Nanobody substitutions against a GIY-YIG domain protein

The surface this nanobody covers is mostly helical: part of a helix near the target's C-terminus, a helical patch near its N-terminus, and a neighboring strand and loop. The target is a GIY-YIG domain-containing protein from Alphaproteobacteria, possibly one domain of a longer chain.

Target sequence: MSESFLVNTGFLPVGSWRAAACRPHKAAWLRSQPGLYAFVIEHTVMYVGETVTLHRRLRNYGNRAFRNGNNAQRKVHVGIASSTAENIEVAIFARVVPGADKELLLPMQNALIQALQPPWNGTIR

Starting nanobody: QVQLVESGGGLVQAGGSLRLSCAASGATVSDLSMTWFRQAPGKEREFVAAVLRGGSITTYLPSVKGRFTISRDNAKNTVYLQMSSLKPEDTAVYYCGGAKRLLAFKVSEIDYWGQGTQVTVSS

Modelled complex:
Amino acid sequence: MSESFLVNTGFLPVGSWRAAACRPHKAAWLRSQPGLYAFVIEHTVMYVGETVTLHRRLRNYGNRAFRNGNNAQRKVHVGIASSTAENIEVAIFARVVPGADKELLLPMQNALIQALQPPWNGTIR
Amino acid sequence: QVQLVESGGGLVQAGGSLRLSCAASGATVSDLSMTWFRQAPGKEREFVAAVLRGGSITTYLPSVKGRFTISRDNAKNTVYLQMSSLKPEDTAVYYCGGAKRLLAFKVSEIDYWGQGTQVTVSS
Repeated sequence: MSESFLVNTGFLPVGSWRAAACRPHKAAWLRSQPGLYAFVIEHTVMYVGETVTLHRRLRNYGNRAFRNGNNAQRKVHVGIASSTAENIEVAIFARVVPGADKELLLPMQNALIQALQPPWNGTIR
Repeated sequence: QVQLVESGGGLVQAGGSLRLSCAASGATVSDLSMTWFRQAPGKEREFVAAVLRGGSITTYLPSVKGRFTISRDNAKNTVYLQMSSLKPEDTAVYYCGGAKRLLAFKVSEIDYWGQGTQVTVSS
């Protein structure tokens, strides 16, 4: 259900993670592009993020240092780690927003979070 | 045919308030994502605030969040932008936009435009 909301708002599938790590297999067209991204399990949107560099941000989610090396544990990092440890596929969706900066991307992300209430947005308490 | 008409602009001192109105005809405002944009002299038109179609979800440019409030009055088929704590940098022509798509935040995503209303904030 919430996956169809992404498609209807201009998101496209761009890859997935299984097991410990993999990179988006169609990342070349995302190179140097700003936009929004989402992580989906079994058609449910788990997380919505924004970035001025889609390819780099999505690649960094696959890197061990990115997932293992921070002072605060984000729900999205825990969610990806537990899902891949259980061999659950995490689909990756993206919407390129050409020319956008943070001042445009943040309100777009905020609207999506309000609409979808993704469980991985936020930090662990 | 859809028409959007802005009103309520004017000259105001810094720290003051204005309420802009966007009256729609030819469409029901609740069926559109309604958006305010602004364009300062020499700059491109930029997103200010939106209320998504079909509901009450609102979102704002970070620099106006907490000072501006977008709202929709379905009985009057009108969208408002309540602006408070105005600053000289808020000086711009304000445009009302309407879109059939739910998430329409770029100029290119807007289907219907108003003519604009001038807001000038003096120090």

The structures and outcomes here are all computational, so every effect on binding is predicted rather than measured in an experiment. Residues are numbered sequentially along each chain, without an antibody numbering scheme. Each design is made from, and compared with, the best one so far, called the template.

1. What does L103->M do in the nanobody's CDR3, where the leucine packs against the target's T9 and L112? The design ranks better and becomes the template. Methionine touches the same residues, so the contacts alone do not explain the gain. Its longer, more flexible chain may settle more comfortably between these two helical residues.

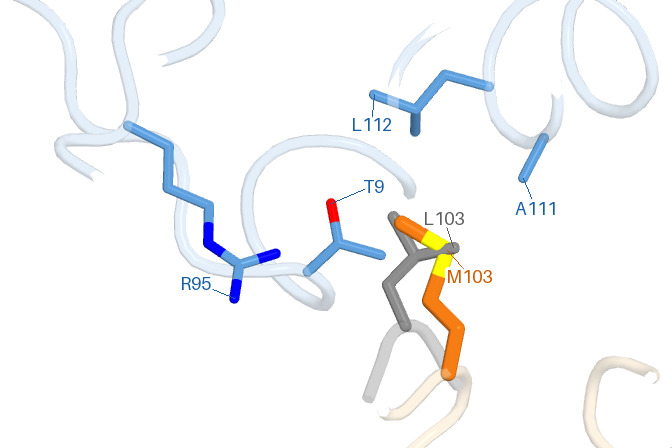
L103->M beside the target's T9, R95, A111 and L112, with the old side chain gray, the new one orange and target residues blue. These views use one predicted model apiece and draw its polar contacts as dashes; some don't hold up in repeat predictions, and the text doesn't count them.

2. How does the design fare with F105->A, at a CDR3 phenylalanine that rests on the target's M108? It is expected to be a much weaker binder, and the model cannot place it on the target with confidence. A methyl group probably leaves bare the nonpolar surface that the ring covered.

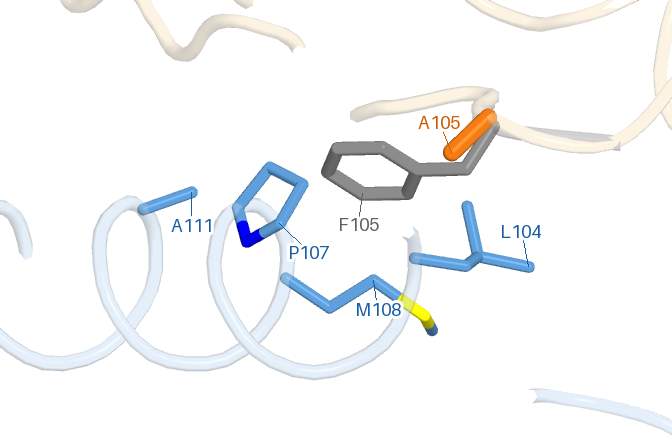
F105->A laid onto the template's pose, with the target's L104, P107, M108 and A111.

3. The nanobody's K106, also in CDR3, hydrogen-bonds to the backbone of the target's P98, so what follows from K106->W? This design underperforms badly in silico, and no reliable binding pose emerges. Tryptophan gives up the lysine's amino group, and its rigid double ring may be too bulky beside this target loop.

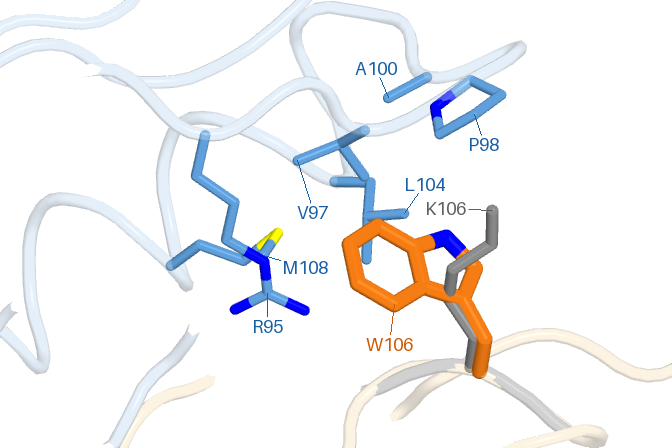
K106->W laid onto the template's pose, near the target's R95, V97, P98 and L104.

4. What about K106->L, which replaces the same lysine and its hydrogen bond to the target's P98? The design ranks far better, and the leucine joins M103 in the template. It packs against V97 in the target loop. A compact hydrophobic contact seems to be worth more here than the hydrogen bond, perhaps because leucine can be buried without the cost of stripping water from a charge.

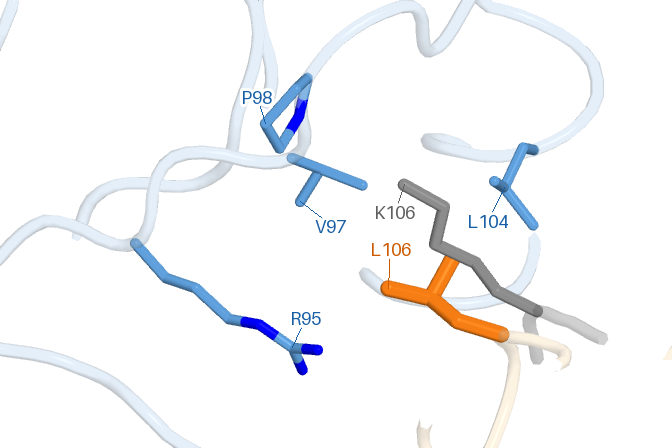
K106->L with the target's R95, V97, P98 and L104.

5. Over in CDR2, where the nanobody's I57 lies against the target's Q114 and A115, what is the effect of I57->Y? A much weaker binder is expected. Tyrosine still reaches both residues, so the identity of its partners does not account for the drop. A broad ring may fit this part of the helix less closely than isoleucine does.

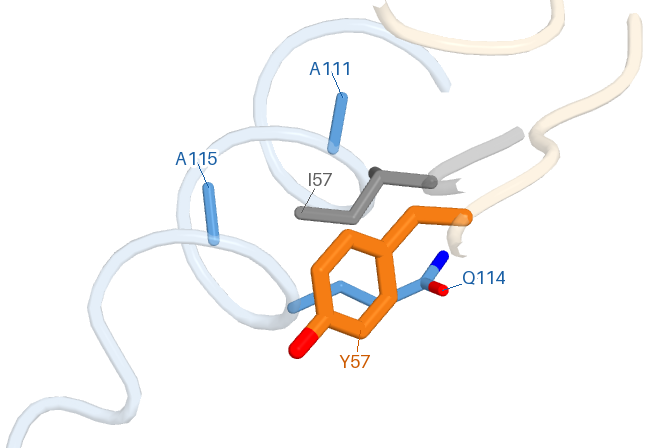
I57->Y with the target's A111, Q114 and A115.

6. What happens with E109->V, at the CDR3 glutamate that forms a salt bridge with the target's R95? The design ranks far worse, and its position on the target becomes uncertain. Valine has no charge to offer the arginine, which suggests that the salt bridge helps anchor CDR3 to the target's strand.

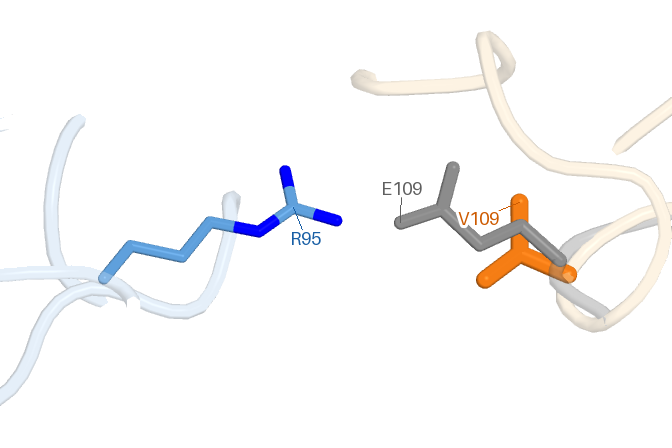
E109->V laid onto the template's pose, with the target's R95.

7. The nanobody's T58 in CDR2 makes a backbone hydrogen bond to the target's Q114, so how does T58->R compare? It ranks about level with the template, which stays as it is. The hydrogen bond persists, as a main-chain interaction can when the side chain changes. Elsewhere, the nanobody's L52 comes into contact with the target's A111, without evident benefit.

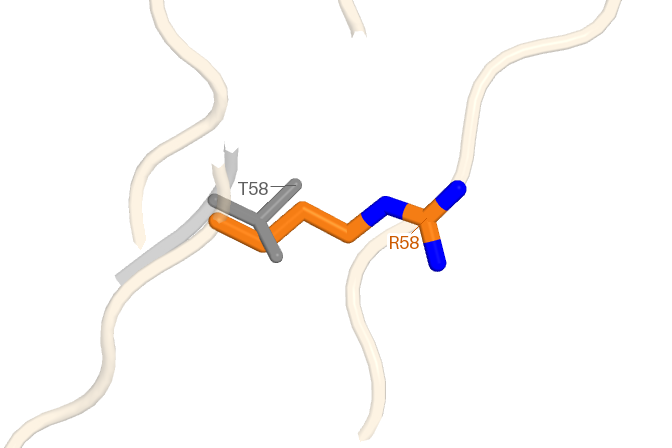
T58->R, with no target residue close enough to be drawn.

8. What comes of F105->Y, which adds a hydroxyl to the ring lying on the target's M108? The design underperforms by a wide margin in silico and has no dependable pose. The hydroxyl may crowd the site, or be pushed into nonpolar surroundings where it finds no hydrogen-bond partner.

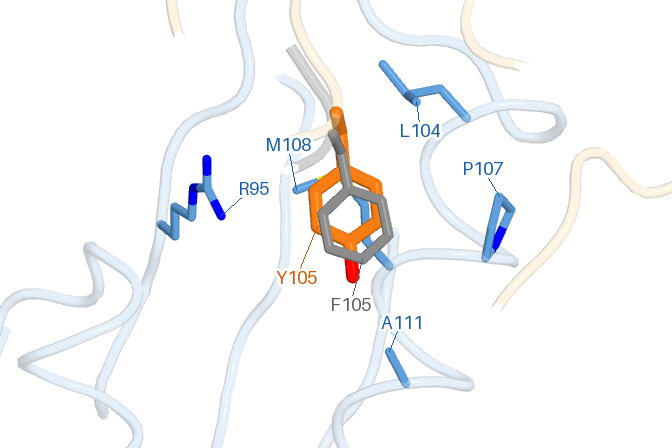
F105->Y with the target's R95, L104, P107, M108 and A111.

9. With the template's L106 packed against the target's V97, what does L106->Y bring? It is expected to be a far weaker binder, and the model settles on no trustworthy arrangement of the complex. Together with the tryptophan result, this suggests that large aromatic side chains are hard to accommodate beside the loop.

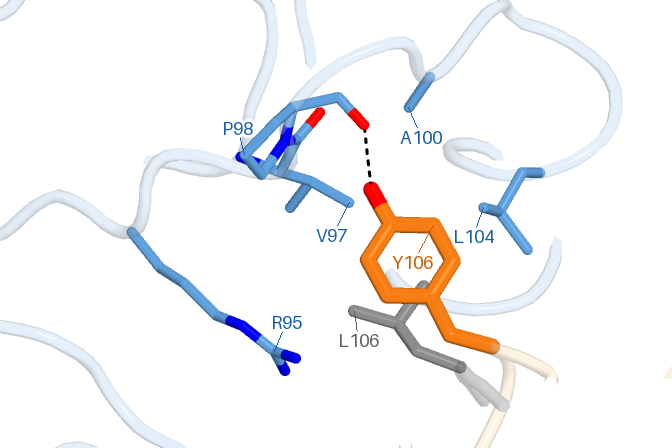
L106->Y with the target's R95, V97, P98, A100 and L104.

10. How does E109->G play out, at the nanobody residue paired with the target's R95? The design falls far below the template in rank, and its docking is uncertain. Glycine may loosen CDR3, but what it shares with valine is the missing carboxylate. Loss of the salt bridge is the simplest reading of both results.

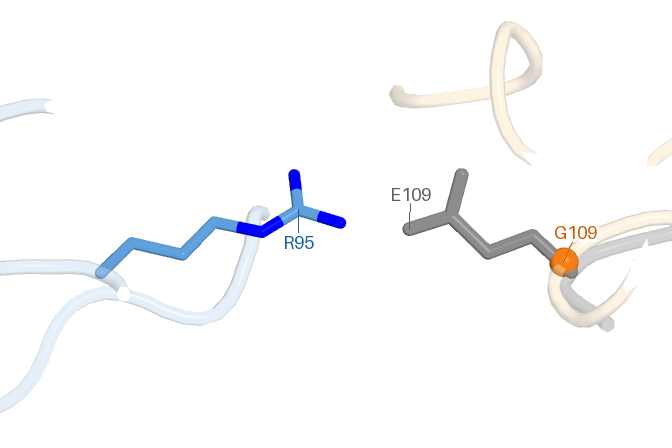
E109->G laid onto the template's pose, with the target's R95.

11. What does F105->M do to a design whose phenylalanine contacts the target's M108? Its rank is essentially unchanged, and the template keeps phenylalanine. Methionine packs against both P107 and M108 of the target, while the nanobody's M103 loses touch with the target's T9. Aromaticity appears to be optional here, provided the side chain is long and nonpolar.

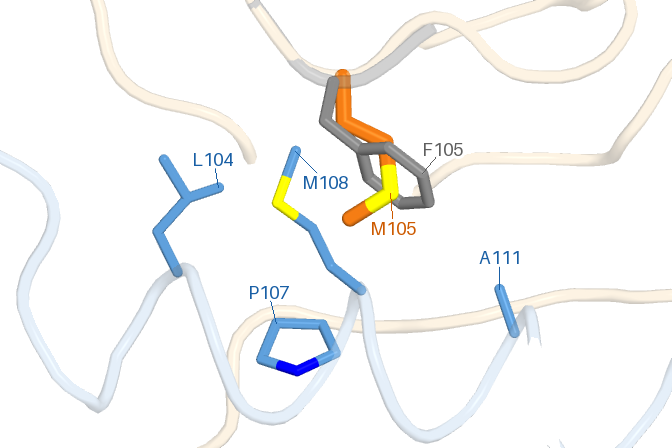
F105->M with the target's L104, P107, M108 and A111.

12. Where does I57->L, an exchange of isomers against the target's Q114 and A115, leave the design? It ranks worse. Leucine keeps both contacts, but the nearby T59 of the nanobody loses its hydrogen bond to the target's N110. Isoleucine branches at the beta carbon, unlike leucine or tyrosine, and that shape may help seat CDR2 on the helix.

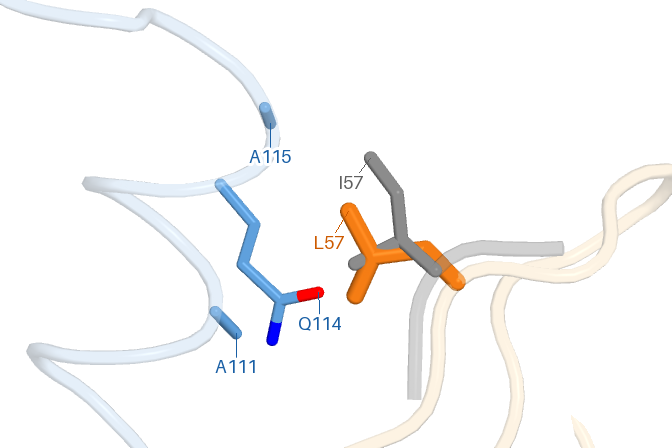
I57->L with the target's A111, Q114 and A115.

13. What is the outcome of L106->F, at the CDR3 leucine touching the target's V97? In silico, the design strongly underperforms the template. The ring keeps contact with V97 and also reaches the target's L104, so touching more residues need not mean a better fit. Phenylalanine has no polar group to blame, which points to size or shape as the trouble with aromatics here.

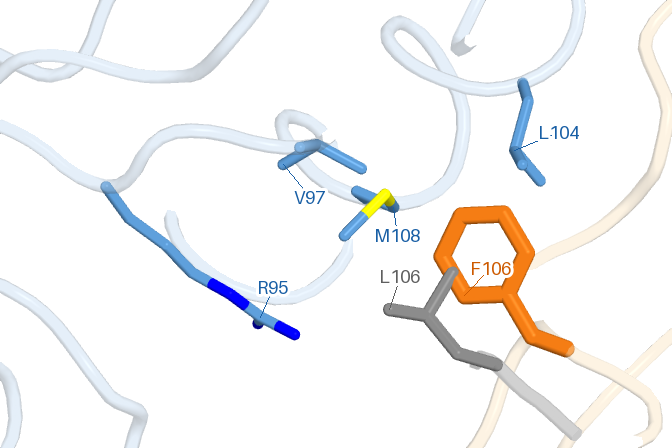
L106->F with the target's R95, V97, L104 and M108.

14. The nanobody's T59 in CDR2 packs against the target's P107 and A111 and hydrogen-bonds to N110 and the P107 backbone, so what does T59->I do? The expected result is a much weaker binder, with no well-defined pose. Isoleucine keeps the beta branch but puts an ethyl group where the hydroxyl was. It probably both forfeits the hydrogen bonds and crowds the helix.

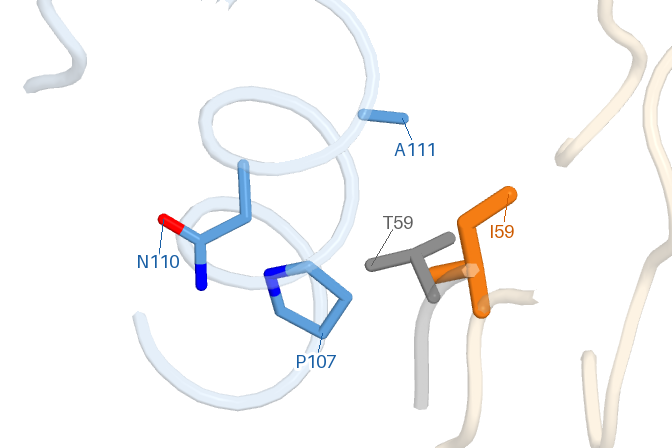
T59->I with the target's P107, N110 and A111.

15. What about L102->M, where the CDR3 leucine leans on the target's F5? The design ranks much the same as the template and is not carried forward. Methionine meets F5 as well, and either aliphatic side chain seems able to cover that aromatic ring.

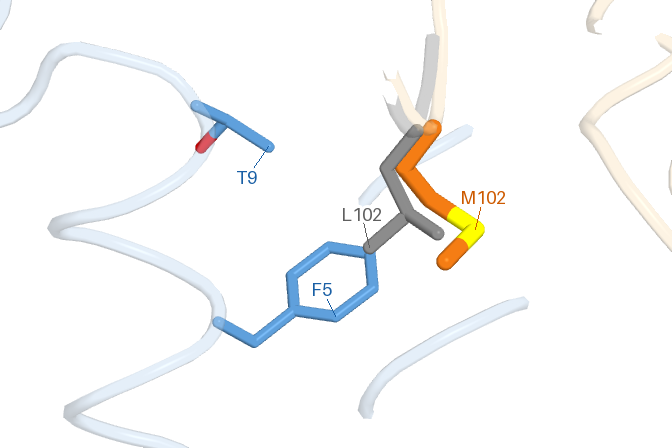
L102->M with the target's F5 and T9.

16. How does F105->V fare in place of the ring that sits on the target's M108? It ranks much worse. Valine touches the target's L104 and M108, and the nanobody's M103 and L106 gain contacts with M108 and L104, respectively. Meanwhile, the nanobody's T59 loses its hydrogen bond to N110, and M103 parts from the target's T9. The interface may be shifting to make up for a side chain that, like alanine, is too short.

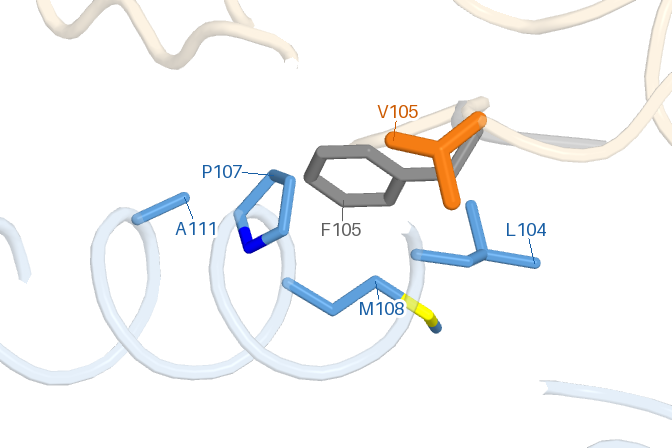
F105->V with the target's L104, P107, M108 and A111.

17. What results from L106->E, at the nanobody's contact with the target's V97? This design is expected to be a far weaker binder, and the model gives no convincing placement for it. A carboxylate is probably costly to bury against valine, in keeping with the advantage of leucine over lysine at this position.

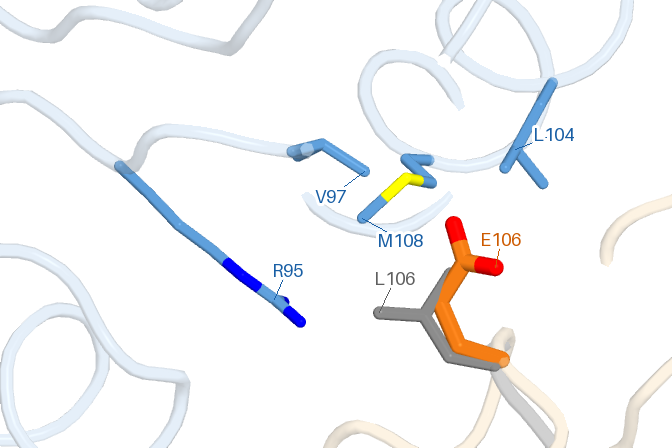
L106->E laid onto the template's pose, with the target's R95, V97, L104 and M108.

18. What does T58->V do at the CDR2 residue whose backbone bonds to the target's Q114? There is no appreciable change in rank, and the template retains threonine. The backbone hydrogen bond survives again. Since threonine, arginine and valine perform alike, the side chain here seems to contribute little.

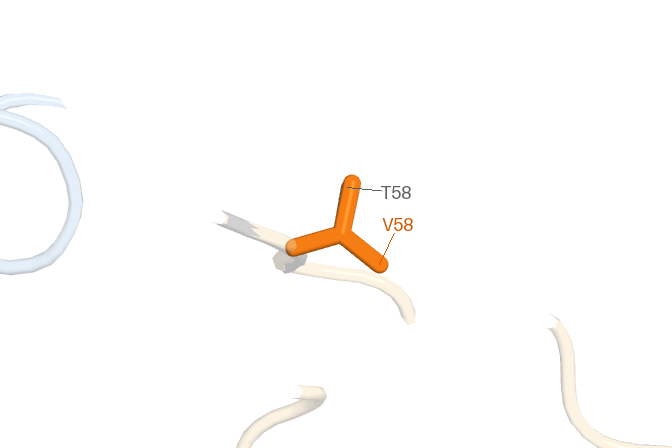
T58->V, with no target residue near enough to be shown.

The best design overall is L103->M/K106->L. It ranks far better than the starting nanobody, and its interface is predicted with confidence.

Final nanobody: QVQLVESGGGLVQAGGSLRLSCAASGATVSDLSMTWFRQAPGKEREFVAAVLRGGSITTYLPSVKGRFTISRDNAKNTVYLQMSSLKPEDTAVYYCGGAKRLMAFLVSEIDYWGQGTQVTVSS

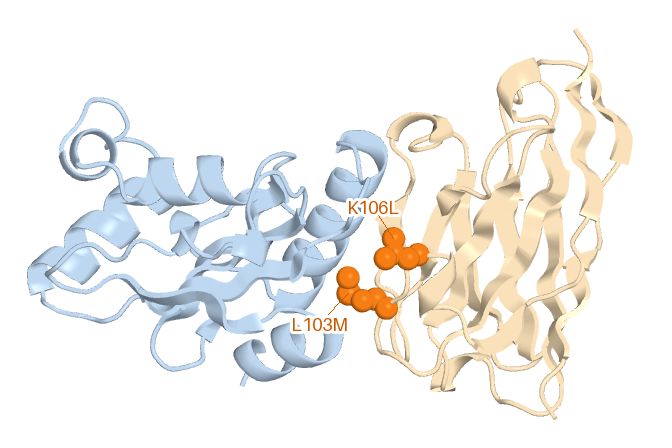
The whole final complex, with the target pale blue, the nanobody pale orange and the side chains that differ from the start as orange spheres.

What this target wants, according to the predictions, is closely fitted nonpolar packing supported by specific polar anchors. In the nanobody's CDR3, they favor methionine over leucine at 103, where it lies against the target's F5, T9 and L112 in the final model. Position 105 calls for phenylalanine or methionine on the target's M108, and position 106 for leucine on the target's V97. Leucine and methionine serve equally at 102, against the target's F5. Glutamate is favored at 109, opposite the target's R95.

In CDR2, the predictions favor isoleucine at 57, against the target's Q114 and A115, and threonine at 59, hydrogen-bonded to the target's N110 and P107 backbone. Position 58 works through its main chain and accepts varied side chains. The nanobody's framework residues F47, L61 and P62 also pack on the helix, across the target's E103, L104, L106 and P107, but no design tests them.

The predictions argue against short side chains or tyrosine at the nanobody's position 105, aromatic or charged ones at 106, and leucine or tyrosine at 57. They also disfavor giving up the hydroxyl at 59 or the negative charge at 109.